Biochemist: A phenylalanine juts from a helix of our target, a DUF3263 domain-containing protein from an unclassified Rhodococcus, and an 88-residue minibinder is modelled against it.

The target sequence is: MRTTPHSRETFDLVNFAAKWHPYGGASAEEIMVTFGLTPELYELRLGHALDFYRSEQLHLSQELHRNMRSFCWKRVERRERGCTRTATP

The starting binder is: MSEEELIEELWDIYMEAMMPSISDHTFKLIIKEAVRILKRYLRGKASPRLRRELRKVLRKLERVRVRSPEAREVKRDAIEFIKSVLAQ

Here is the predicted structure of the unmutated complex.
């Protein structure tokens, strides 16, 4: 027996991200209030959704999809790099 | 199940496998390989070649070790999904 999360929540997350993208992305507070997620987990889920689905499935223009994807993964990478630099062995 | 429903189920498995709570790197790579093949298969490209590729990745998935109850559950779900697709 398998438990399957609803994909509707994923599309809601993408729609929310698209709304805030022109303003540099949603704040940590807006993310927490809306989805109950930390920014780290939100950006990972968002990035994987943007990689997995086509623009048409997400109802995004190809340009917006590409830009959101790039923006999202740059933030994920920057957060990981920031933690590594701060904890320099 | 419709193509859309199968793709959504595949997404749920992928999302769970990619979360940071699962740390098994080789498992994640196998899941990514499986997803690539399954998306082609489910979009009506179900050829004997793709069936062979699915069986190969299923074997890899059955053999990979995972470290946590969460990872074991996702692995079981992925195996069941691939088997059900192959049985169609």
């Amino acid at each position: 027996m398998r438990t399957t999360p609803h994909s509707r929540e994923t599309f809601d997350l993408v729609n929310f991200a698209a709304k805030w993208h022109p303003y540099g992305g949603a704040s940590a507070e807006e993310i927490m209030v809306t989805f109950g997620l930390t920014p780290e987990l939100y950006e990972l889920r968002l990035g994987h959704a943007l990689d997995f689905y086509r623009s048409e499935q997400l109802h995004l223009s190809q340009e917006l999809h590409r830009n959101m994807r790039s923006f999202c993964w740059k933030r994920v990478e920057r957060r990981e790099r920031g933690c590594t630099r701060t904890a320099t062995p | 199940m419709s193509e859309e429903e199968l793709i959504e189920e595949l997404w749920d498995i992928y999302m769970e496998a990619m979360m940071p709570s699962i740390s098994d790197h080789t498992f994640k790579l196998i899941i990514k390989e499986a997803v690539r093949i399954l998306k082609r298969y489910l979009r009506g490209k179900a050829s004997p070649r793709l069936r062979r590729e699915l069986r190969k990745v299923l074997r890899k998935l059955e053999r990979v070790r995972v470290r946590s109850p969460e990872a074991r559950e996702v692995k079981r779900d992925a195996i069941e999904f691939i088997k059900s697709v192959l049985a169609q």

What surrounds that ring?

Structural biologist: That is target F52, and around it sit I7, L10, W11 and Y14 from binder helix 1, and V35 and K39 from helix 2. Every structure and effect here comes from a prediction model, with nothing measured at the bench.

Biochemist: What happens with E9→I, M15→H and M19→D in the binder?

Structural biologist: Predicted affinity decreases sharply. In the parent, M15 on helix 1 rests against target R45, while E9 and loop residue M19 only graze the target. The mutant cannot be placed reliably, and no single change can be blamed.

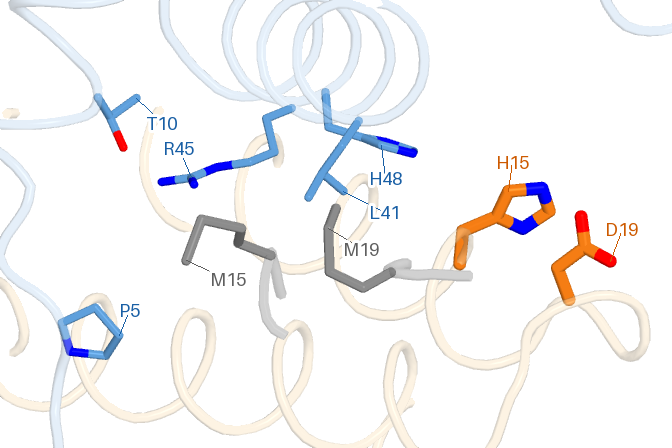
M15→H and M19→D near target L41, R45 and H48, with old side chains gray, new ones orange and target residues blue. Here and below, any dashes link polar atoms that lie close in one sampled model; the text follows the consensus of the predictions, so the two can differ.

Biochemist: And I7→R, W11→F and S84→R?

Structural biologist: Together they are predicted to improve binding, so this becomes the parent. F11 keeps target A49, F52 and Y53, gains H6, and gives up H48 and the hydrogen bond to T10. R7 lies against target F52 as isoleucine does, and position 84 on helix 4 has no lasting contact. The smaller ring may fit better, but its effect isn't isolated.

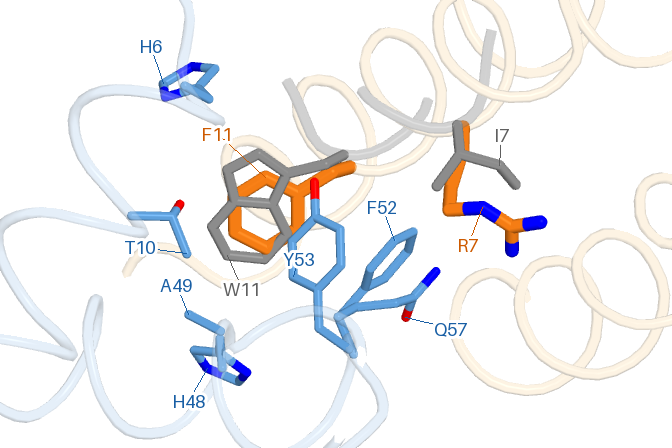
W11→F and I7→R with target H6, A49, F52 and Y53.

Biochemist: What about M15→P?

Structural biologist: That mutant is far less likely to bind, by the model. Methionine touches target R45 and H48; with proline, no dependable complex emerges. Proline lacks a backbone amide hydrogen and probably distorts helix 1.

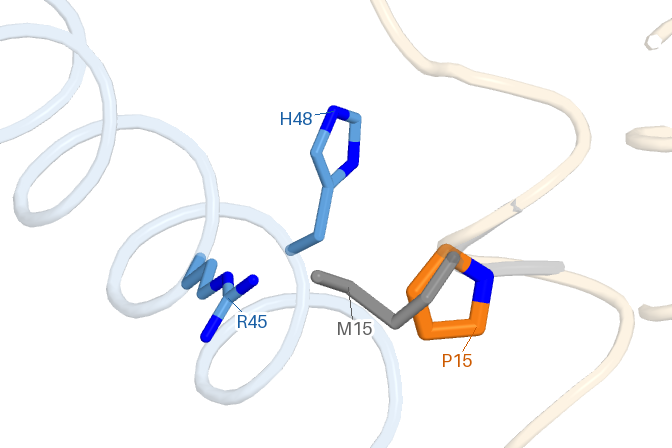
M15→P beside target R45 and H48.

Biochemist: And F11→Y?

Structural biologist: Predicted affinity is essentially unchanged, so F11 stays. Tyrosine holds target A49, F52 and Y53 and trades the H6 contact for a hydrogen bond to T10. That suggests the ring's packing matters more than the bond.

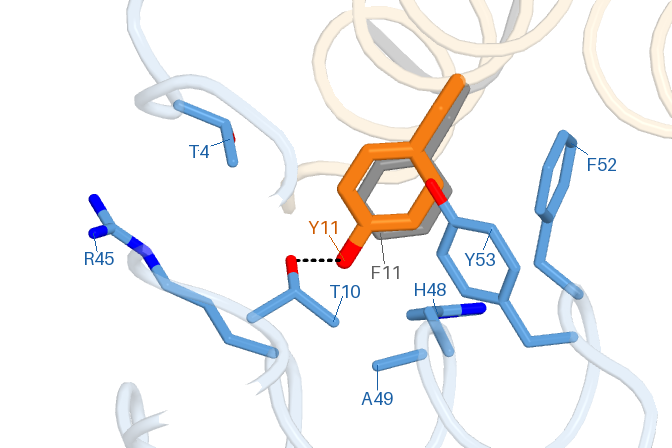
F11→Y among target T10, A49, F52 and Y53.

Biochemist: How do Y14→R, V35→A and R43→E fare?

Structural biologist: They are predicted to impair binding severely, leaving the binder's position uncertain. The parent's Y14 hydrogen-bonds to target H48 and, with V35, flanks target F52. Reversing the charge of R43 on helix 2 could ease repulsion from target R54, but the lost packing presumably outweighs any relief.

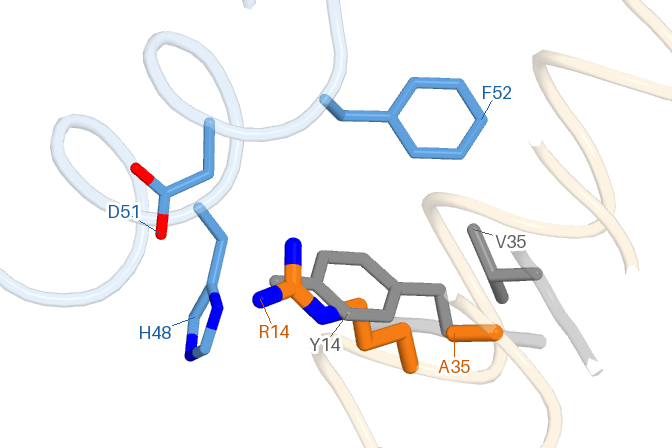
Y14→R and V35→A near target H48, D51 and F52.

Biochemist: What does E8→D do?

Structural biologist: Predicted affinity increases, and D8 is carried forward. Both acids touch target S7 from helix 1, but aspartate adds a hydrogen bond to target Y53. Being one methylene shorter seems to put the carboxylate in a better spot.

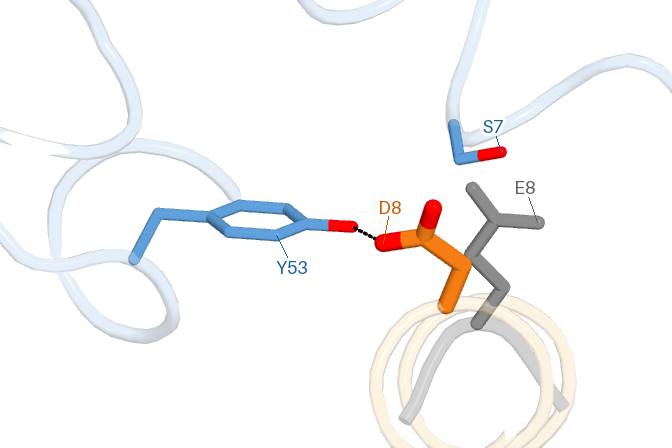
E8→D beside target S7 and Y53.

Biochemist: And the opposite swap one helical turn along, D12→E?

Structural biologist: It is about as likely to bind, by the model, and the parent keeps D12. Glutamate still touches target H6 but exchanges a hydrogen bond to the S7 backbone for a salt bridge with R45. Nearby, binder D8 gains a bond to target S7 and F11 reaches target H48, while F11 and M15 lose target H6. The gains and losses apparently cancel.

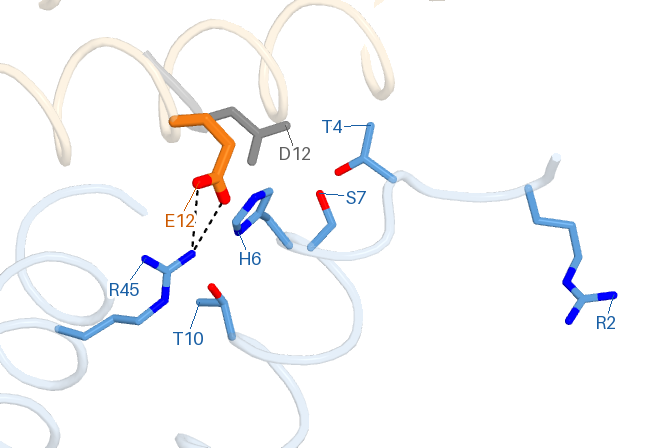
D12→E with target H6, S7 and R45.

Biochemist: What about L10→Y with D12→T?

Structural biologist: The pair is predicted to diminish binding greatly. The parent's L10 sits against target F52, and its D12 meets target H6 and S7; the mutant has no trustworthy placement. Tyrosine may crowd F52, or branched threonine may suit the helix poorly.

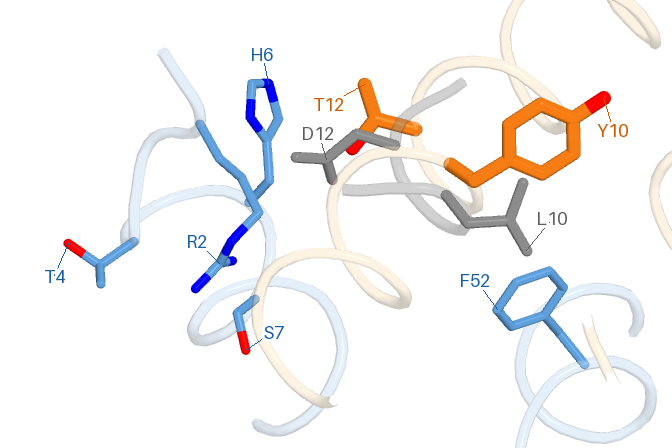
D12→T and L10→Y near target H6, S7 and F52.

Biochemist: And D8→G?

Structural biologist: Predicted affinity decreases. Glycine only brushes target S7 and Y53, and the hydrogen bond to Y53 is gone. That fits a useful role for the aspartate, though glycine may also loosen the helix.

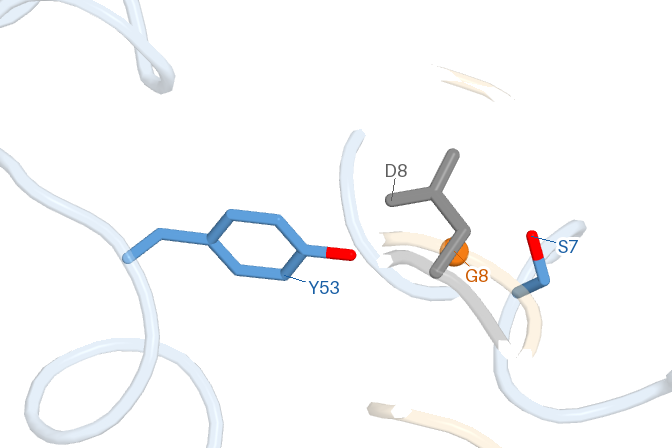
D8→G beside target S7 and Y53.

Biochemist: What comes of L10→V, M18→N and K39→M?

Structural biologist: The model finds this mutant much less likely to bind and settles on no clear arrangement. In the parent, L10 and K39 press on target F52, K39 also hydrogen-bonds to its backbone, and M18 covers target H48. Methionine's side chain cannot donate that bond, and the other replacements offer less nonpolar surface, so any of them could contribute.

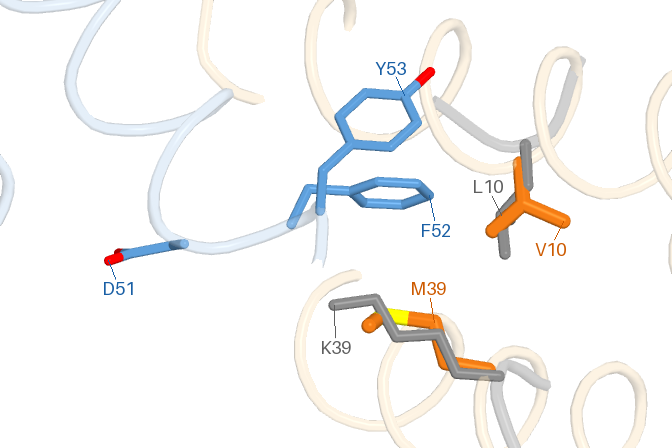
K39→M and L10→V around target D51, F52 and Y53.

Biochemist: And L10→I, Y14→Q and P20→L?

Structural biologist: Predicted affinity decreases steeply, with no reliable new contacts to inspect. The changes affect L10 against target F52, Y14 against target H48 and F52, and loop residue P20 against target L44. Losing the aromatic ring is a plausible cause, as is reshaping the loop.

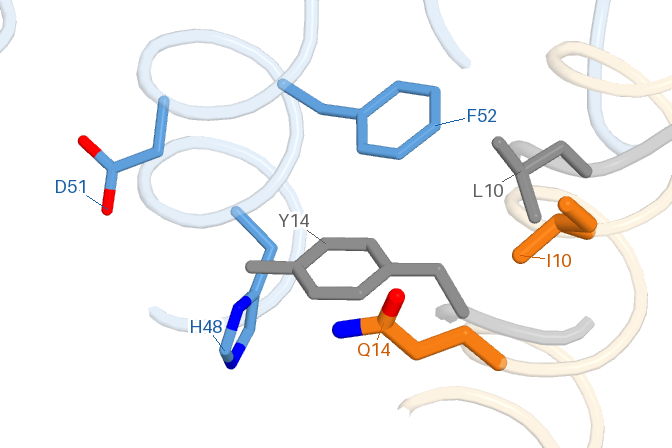
Y14→Q and L10→I near target H48, D51 and F52.

Biochemist: What does E80→D do?

Structural biologist: It leaves predicted binding much as it is and isn't kept. Neither acid makes a persistent target contact from this spot on helix 4.

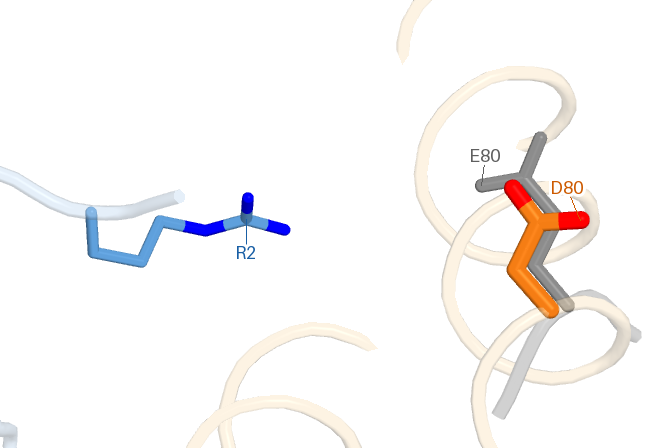
E80→D shown with target R2.

Biochemist: How about D8→F, Y14→F and M15→Y?

Structural biologist: These are predicted to impair binding heavily, and no convincing complex forms. They remove the groups that hydrogen-bond to target Y53 and H48, and put a bulky ring where M15 fits among target H6, R45 and H48. Either lost bonds or crowding could explain it.

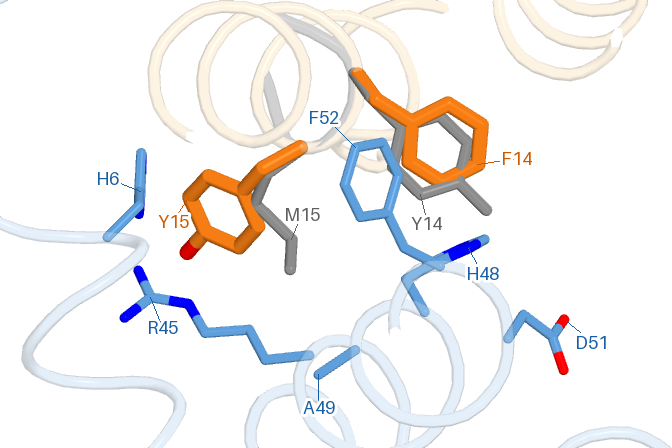
M15→Y and Y14→F with target H6, R45, H48 and F52.

Biochemist: And Y14→N with R84→L?

Structural biologist: By the model, that mutant is less likely to bind. Asparagine hardly reaches target H48 and F52, losing tyrosine's packing and hydrogen bond. L84 removes a positive charge near target R2, which should if anything help, so I suspect position 14.

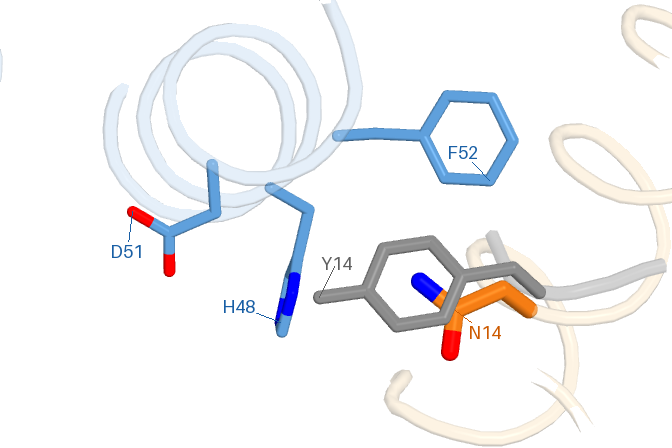
Y14→N beside target H48, D51 and F52.

Biochemist: What about D8→L and F11→L?

Structural biologist: They are predicted to diminish binding drastically, and the binder's placement becomes unreliable. The parent's D8 bonds to target Y53, and its F11 touches target H6, S7, T10, A49, F52 and Y53. Leucine cannot make that bond and probably fills the ring's space poorly.

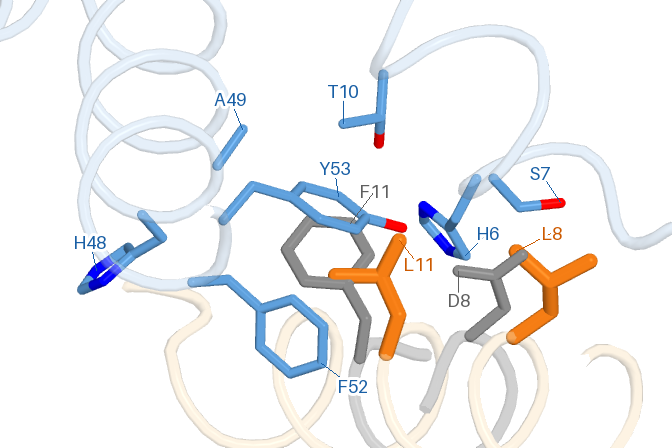
F11→L and D8→L among target S7, T10, A49, F52 and Y53.

Biochemist: And E9→M with M15→L?

Structural biologist: They are predicted to boost binding, and both are kept. L15 touches the same target residues as methionine: H6, R45 and H48. M9 gives up a salt bridge with target R2 and merely skims T4. Binder F11 shifts from target H6 to H48, and the two chains' M1 residues meet. Leucine may present a less flexible surface, but the contacts don't clearly explain the gain.

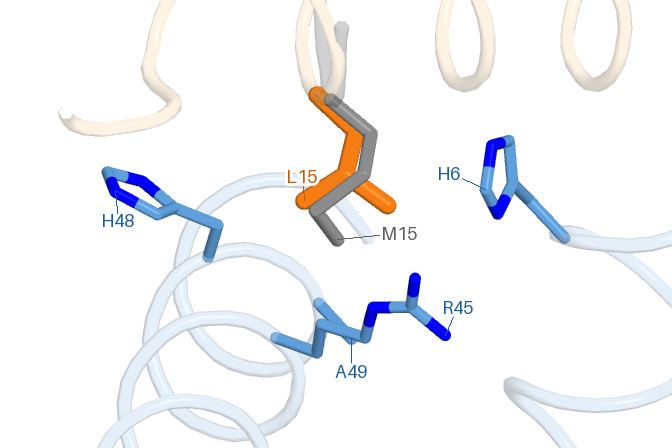
M15→L with target H6, R45, H48 and A49.

Biochemist: Which design comes out best overall?

Structural biologist: That one, carrying I7→R, E8→D, E9→M, W11→F, M15→L and S84→R. By the model, it is far more likely to bind than the starting design, and its interface is predicted with confidence.

Its sequence is: MSEEELRDMLFDIYLEAMMPSISDHTFKLIIKEAVRILKRYLRGKASPRLRRELRKVLRKLERVRVRSPEAREVKRDAIEFIKRVLAQ

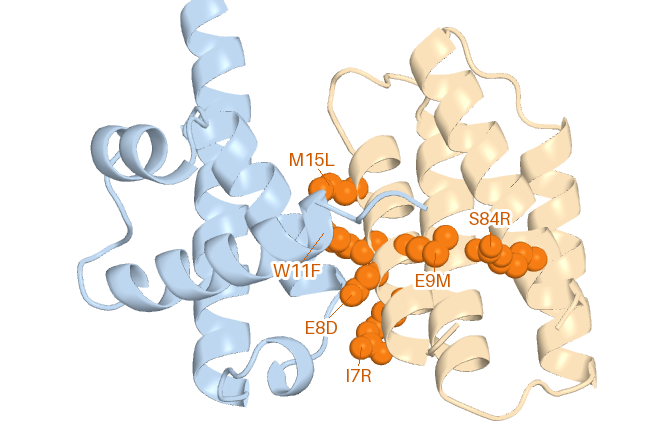
The whole final complex, with the target pale blue, the binder pale orange and side chains that differ from the start as orange spheres.

Biochemist: So what does this target want from a binder?

Structural biologist: The predictions favor enclosing target F52 and covering H48, mostly from binder helix 1. Position 11 suits an aromatic ring, phenylalanine or tyrosine about equally. Position 8 favors aspartate, which bonds to target Y53, while position 12 accepts either acid. Position 15 suits a nonpolar, nonaromatic chain, leucine or methionine, against target R45 and H48.

They also favor keeping binder Y14, which packs and hydrogen-bonds, along with L10, M18, P20, V35 and K39, although these are only ever changed in combination. Avoid proline at 15 and glycine at 8. On the weaker evidence of combined changes, also avoid aromatic rings at 15, leucine at 11, and replacing L10 or Y14 beside target F52.